Student: How does a binder grip a surface where greasy side chains lie among lysines and arginines? That is the problem posed by small ribosomal subunit protein bS20.

The target sequence: MANHKSAQKRIRQTKTRTERNRYYKTRIKNIVRDLREAVLNKDVAKAQEALKIANKELHKYVSKGILKKNTAARKVSRLNASVKKIAQSA

The starting minibinder, 87 residues long: SERRRARRDDLIERAELVIVLIAEDGAEGVSARGQRVLNAALDGESSDEIRRLAEEALEEARKTSREHAEMIENLRSAVEELARVLQ

Structure prediction before any mutation:
């Protein structure tokens, strides 16, 4: 009897964990993908909007303690450089 | 309790964000090893096994990126606390 209860709990925990991990993978993947596509297409307005979203998301991770402030700043700076490059190109 | 559940969820989120960010940098091997560390805690494996898996992830991260090693250290800290919260 105890084994059935524990097995049910593990199944629910595994499912929730899988769904949460998929949510974060989808969210950050989409943000980075949208930025890269906008840069490749030289769509400056879209690239600038995607950069704002990425900047906000990366600094959220700093406040959660999973990135250091300098690490987030370096990631944003690298992304910003790509956007500035296409913004300066005619 | 609600407080304990909220702390558990926060620690899981921290670990998951590290795993995702490293994967987005293209370091899939390091990300996969980080996932193993988190799963070990969630599956109730021993603290010795969790520590062993964390050291393996750190060794792999150090080979590729100081930044990723730092992020895996943050993951290890979160997962070790998670294991204590989960009993």
């Amino acid at each position: 009897m105890a084994n059935h209860k524990s097995a049910q709990k593990r199944i629910r925990q595994t499912k929730t964990r899988t769904e949460r991990n998929r949510y974060y993978k989808t969210r950050i993947k989409n943000i980075v993908r949208d930025l890269r596509e906008a840069v490749l297409n030289k769509d400056v307005a879209k690239a600038q909007e995607a950069l704002k979203i990425a900047n906000k998301e990366l600094h959220k991770y700093v406040s959660k303690g999973i990135l250091k402030k300098n690490t987030a700043a370096r990631k944003v700076s690298r992304l910003n450089a790509s956007v500035k490059k296409i913004a300066q190109s005619a | 309790s609600e407080r304990r559940r909220a702390r558990r969820d926060d620690l899981i989120e921290r670990a998951e964000l590290v795993i995702v960010l490293i994967a987005e940098d293209g370091a899939e091997g390091v990300s996969a090893r980080g996932q193993r560390v988190l799963n070990a805690a969630l599956d109730g494996e021993s603290s010795d096994e969790i520590r062993r898996l964390a050291e393996e992830a750190l060794e792999e991260a150090r080979k590729t990126s100081r930044e990723h090693a730092e992020m895996i250290e943050n993951l290890r800290s979160a997962v070790e606390e998670l294991a204590r919260v989960l009993q």

Tutor: It has to cover nonpolar surface while leaving charged and polar groups with either partners or water. Every verdict on binding here, like every structure, comes from computation rather than experiment. Each design is compared with the template, the best one so far.

Student: What does E24P do in the binder's first helix?

Tutor: Its predicted effect is negative. Binder Glu24 rests against target Ile28, whereas the proline version cannot be placed reliably. Proline lacks a backbone NH and probably disturbs the helix.

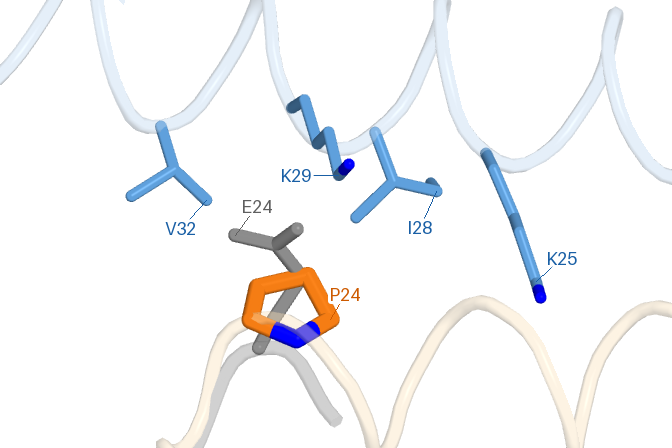
E24P near target Ile28, Lys29 and Val32, with the old side chain gray, the new one orange and target residues blue. These views use one predicted model apiece and draw its polar contacts as dashes; a bond that most other predictions lack is treated as absent in the text.

Student: And I12T, earlier in that helix?

Tutor: The predicted effect is neutral, so the template stays. Isoleucine and threonine both merely graze target Arg20, leaving little contact to lose.

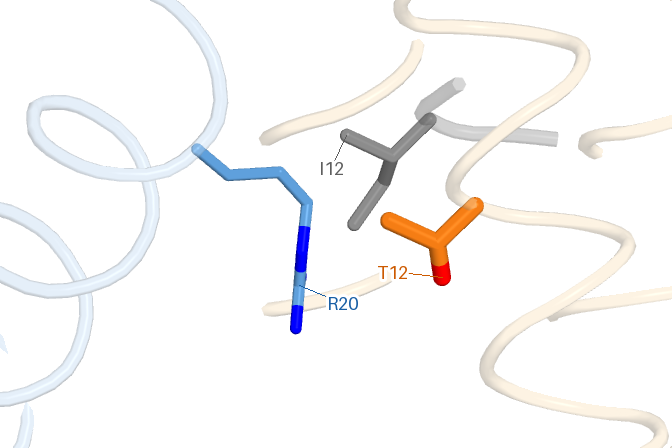
I12T beside target Arg20.

Student: What about L17I, in the same helix?

Tutor: It has a large positive predicted effect and enters the template. Leucine contacts target Tyr24, Tyr61 and Ile66; isoleucine keeps the last two, while binder Ile12 now meets Tyr24. Binder Glu70 loses its salt bridge to target Lys68. Branching nearer the backbone may fit this nonpolar patch more snugly.

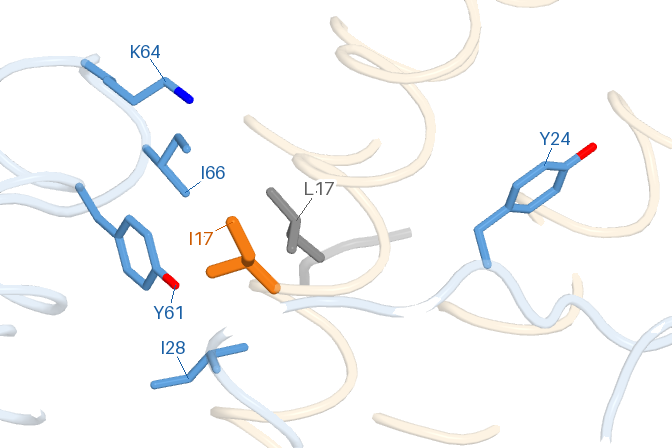
L17I among target Tyr24, Tyr61 and Ile66.

Student: How does E16I+L21W fare, with both in helix 1?

Tutor: The prediction is negative. Binder position 16 trades target Tyr24 and Thr26 for Asn21. Trp21 keeps leucine's contacts with target Ile28, Leu58 and Lys75 but loses Leu67, and the binder shifts. Tryptophan may be too bulky, though either edit could be responsible.

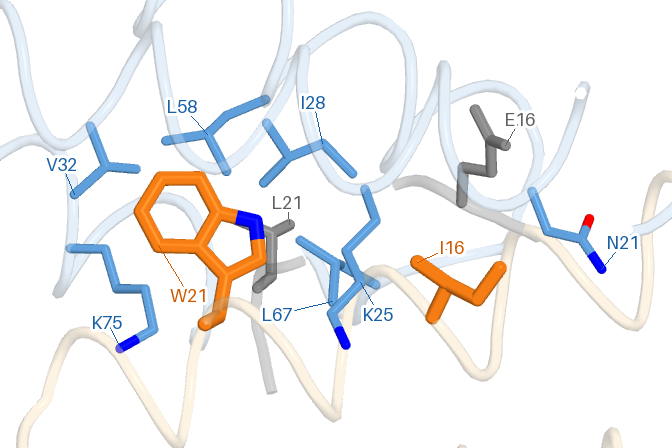
E16I+L21W with target Asn21, Ile28, Leu58, Leu67 and Lys75.

Student: What happens with E16A alone?

Tutor: Again the predicted effect is negative. Glutamate lies against target Tyr24 and Thr26, while alanine only brushes Asn21, suggesting that reach matters. Elsewhere, binder Asp9 pairs with target Arg20, but binder Arg8 approaches the like charge of target Arg17.

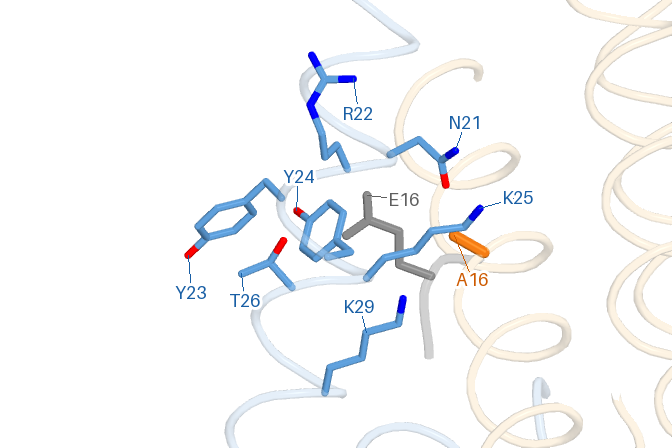
E16A near target Asn21, Tyr24 and Thr26.

Student: And I17L+E45L, which adds a loop edit?

Tutor: That pair is strongly negative in the predictions. Binder Leu17 regains target Tyr24 as Ile12 loses it, and binder Leu21 leaves target Leu58. Position 45 makes no lasting contact either way, so the return to leucine is the likelier cause, consistent with the earlier single edit.

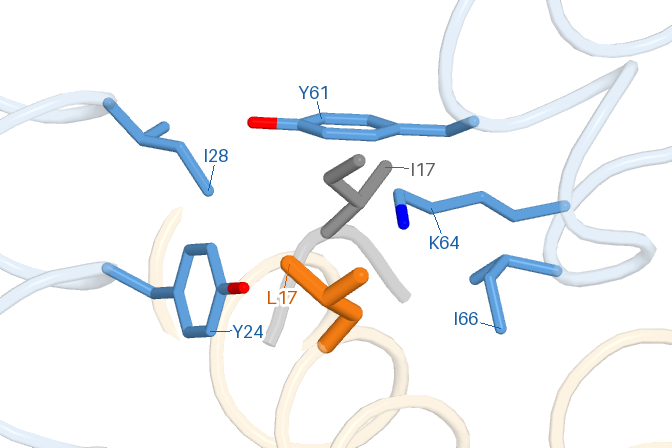
I17L among target Tyr24, Tyr61 and Ile66.

Student: What does E16Y give?

Tutor: A neutral predicted effect, and it is not kept. Tyrosine gives up target Thr26 but covers Arg20, Asn21 and Tyr24, perhaps supplying surface that alanine cannot. Binder Ile12 loses target Tyr24 here too, so that contact alone seems not to decide outcomes.

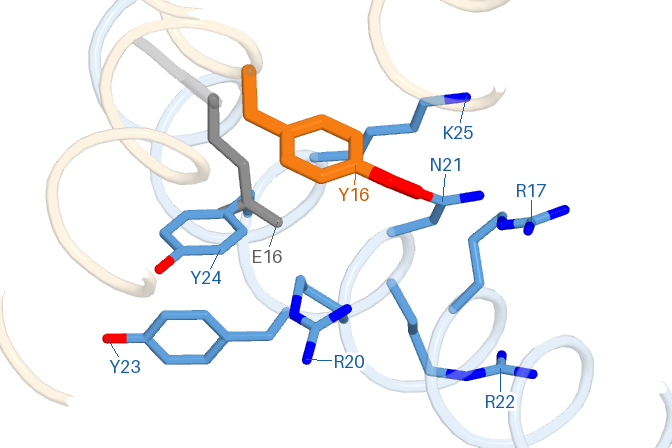
E16Y beside target Arg20, Asn21 and Tyr24.

Student: How about D43W+M71V, in helices 2 and 4?

Tutor: Together their predicted effect is negative. Binder Asp43 touches target Arg17, while tryptophan finds no stable partner. Binder Met71 leans on target Leu67, while the shorter valine only skims Ile66 and Leu67. Either loss could contribute.

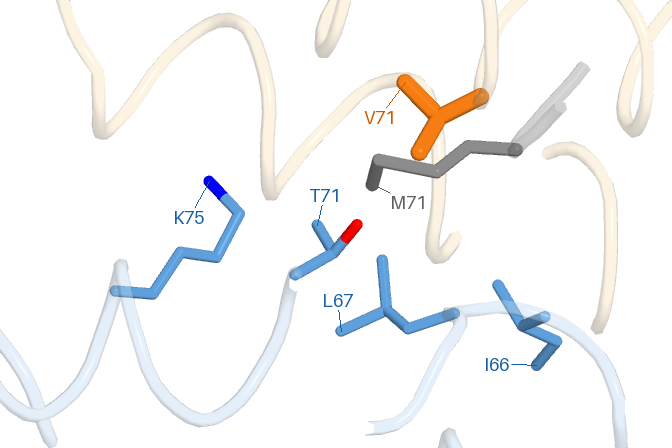
M71V near target Ile66 and Leu67.

Student: What about L21F?

Tutor: The predicted effect is large and negative. Phenylalanine retains target Leu58, Leu67 and Lys75 but loses Ile28, and the binder moves. Taken with the tryptophan design, this suggests a space that suits leucine better than a rigid ring.

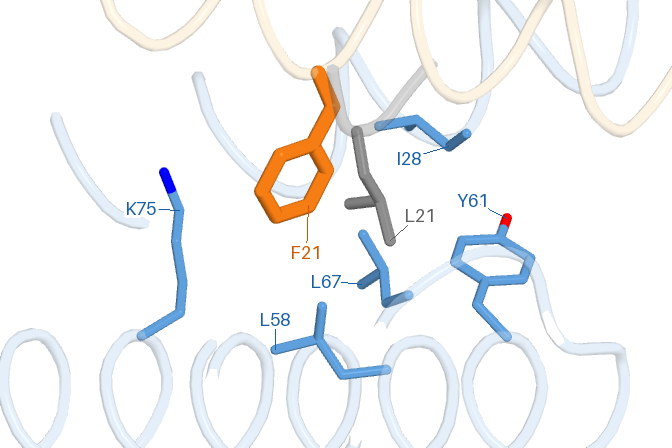
L21F among target Ile28, Leu58, Leu67 and Lys75.

Student: And V18Q, also in helix 1?

Tutor: The prediction is strongly positive, making this the template. Valine hardly reaches target Ile66, whereas glutamine hydrogen-bonds to its backbone. The longer amide probably satisfies a polar group beside the greasy patch, outweighing the lost contact between binder Met71 and target Leu67.

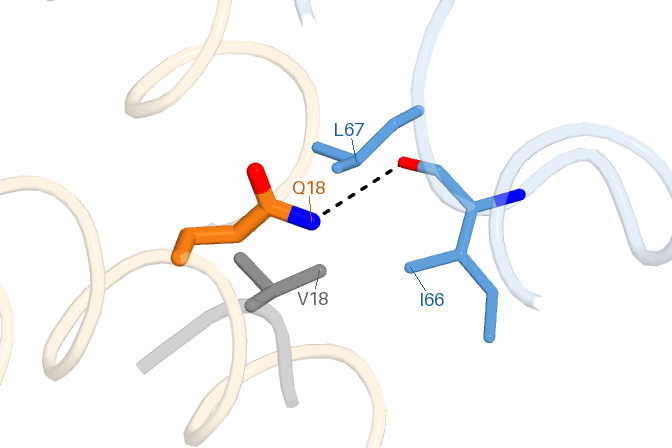
V18Q beside target Ile66 and Leu67.

Student: What does E13D do, shortening an acid on that helix?

Tutor: Its predicted effect is negative. Glutamate grazes target Thr26, while aspartate settles against Tyr24. That local change does not explain the decline, though binder Asp43 also loses a salt bridge to target Arg20.

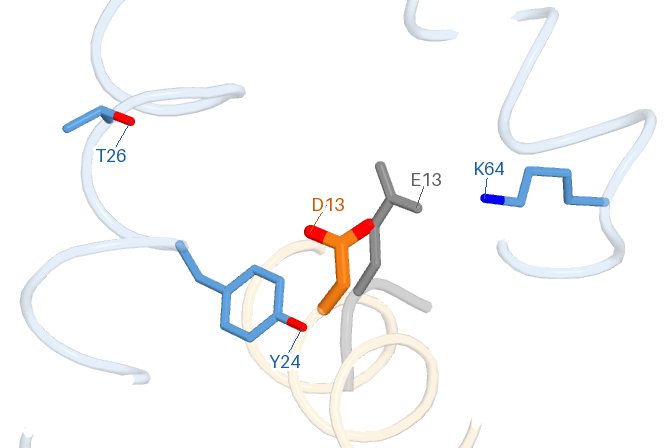
E13D near target Tyr24, Thr26 and Lys64.

Student: And the charge reversal E24R?

Tutor: It carries a large negative predicted effect. In this template, binder Glu24 lies against target Val32 and Lys75 and forms a salt bridge with the lysine. With arginine, no dependable arrangement emerges, plausibly because attraction becomes repulsion.

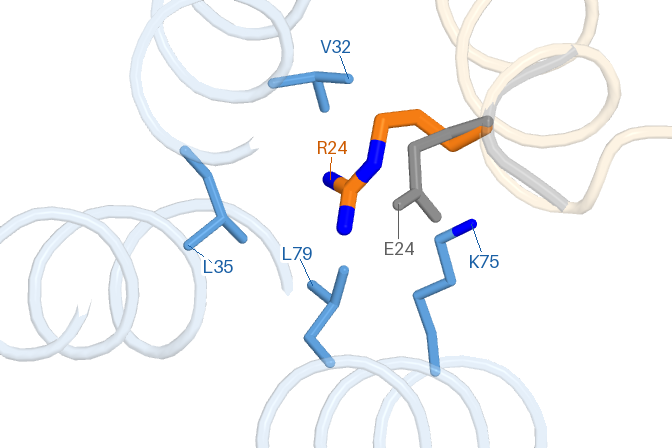
E24R laid onto the template's pose, near target Val32 and Lys75.

Student: How does E16K+E67D, spanning helices 1 and 4, compare?

Tutor: The predicted effect is positive, and both edits join the template. Binder position 16 exchanges target Thr26 for Tyr24 and a hydrogen bond to the Asn21 backbone. Asp67 preserves glutamate's contact with target Thr71 and salt bridges to Arg74 and Arg78, and now also nestles against Arg74. Binder Asp25 gains contact with target Lys75. Neither edit can take sole credit.

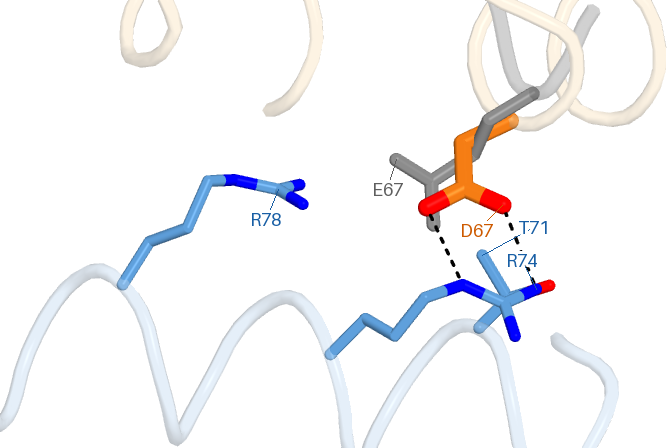
E67D beside target Thr71, Arg74 and Arg78.

Student: What about E13D+Q35V?

Tutor: This comes out neutral in the predictions and is not carried forward. Binder position 13 leaves target Tyr24 and just brushes Thr26, while position 35, in helix 2, loses a faint contact with target Asn21. The contacts do not show why Asp13 is tolerated this time.

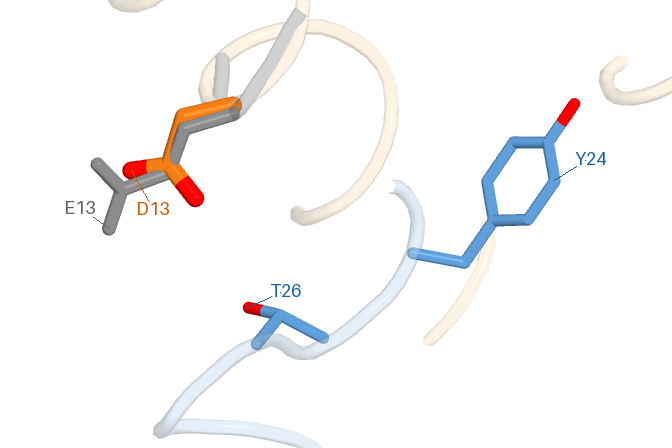
E13D near target Tyr24 and Thr26.

Student: What follows from R14Y, in helix 1?

Tutor: A strongly negative predicted effect. Binder Arg14 hydrogen-bonds to the backbone of target Lys64 and lies along Ile66; the tyrosine design has no trustworthy placement. A stiff ring probably cannot replace arginine's flexible stem and hydrogen-donating tip.

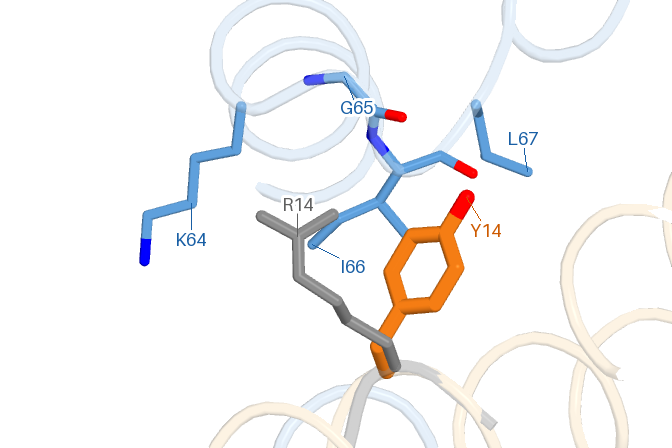
R14Y laid onto the template's pose, near target Lys64, Gly65 and Ile66.

Student: And L42D, in helix 2?

Tutor: The predicted effect is neutral, leaving the template unchanged. Leucine scarcely meets target Asn21, and aspartate has no consistent partner, so this position appears peripheral. Binder Lys16 also loses contact with target Tyr24 without evident cost.

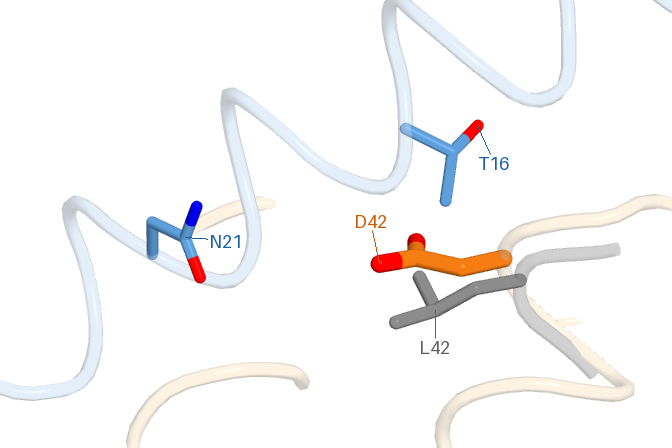
L42D near target Thr16 and Asn21.

Student: How does K16L+S31A fare?

Tutor: Its predicted effect is negative, by a large margin. Leucine touches target Arg20, Asn21 and Tyr24 but cannot make lysine's hydrogen bond. The binder shifts, and its Glu24 loses the salt bridge to target Lys75. Position 31, in helix 2, has no persistent contact before or after, which points toward position 16 without isolating it.

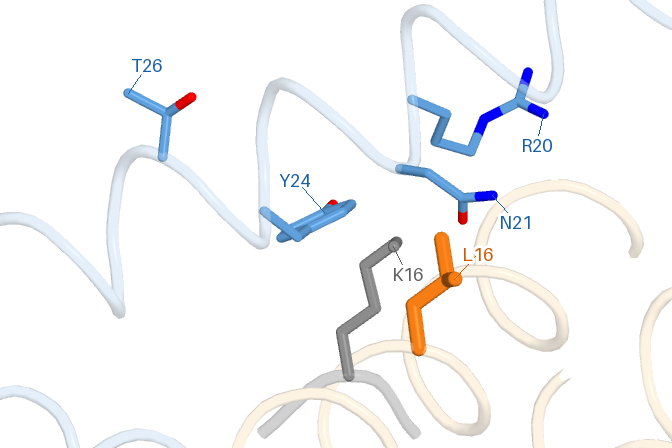
K16L among target Arg20, Asn21, Tyr24 and Thr26.

Student: Which design ranks highest overall?

Tutor: The one carrying E16K+L17I+V18Q+E67D. It is predicted to be far better than the start, with a confidently modelled interface.

Its sequence: SERRRARRDDLIERAKIQIVLIAEDGAEGVSARGQRVLNAALDGESSDEIRRLAEEALEEARKTSRDHAEMIENLRSAVEELARVLQ

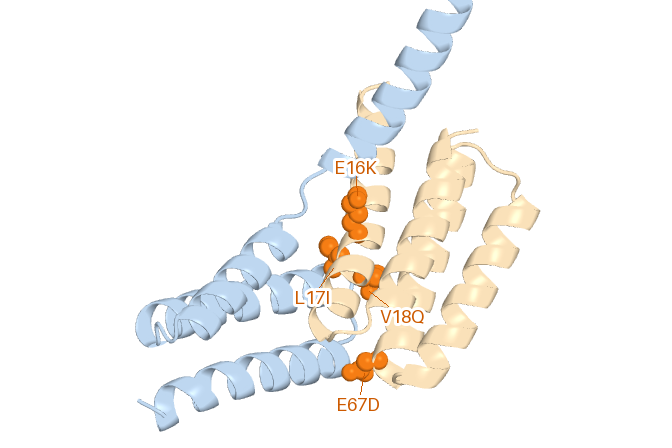
The final complex, with the target pale blue, the binder pale orange and side chains that differ from the start as orange spheres.

Student: So what does this target want from a binder?

Tutor: The predictions favor a first helix with aliphatic side chains at its center: binder Ile17 against target Tyr61 and Ile66, and binder Leu21 against target Ile28, Leu58 and Leu67. Around them, they favor long polar side chains that reach the target's backbone, with binder Arg14, Lys16 and Gln18 bonding to target Lys64, Asn21 and Ile66, respectively. Acids complete the interface, as binder Glu24, Asp25 and Asp67 meet the cluster of target Arg74, Lys75 and Arg78.

In the binder, the predictions argue against aromatic rings at 21, leucine at 17, tyrosine at 14, and proline or arginine at 24. They also disfavor alanine at 16 and, less certainly, leucine or isoleucine there.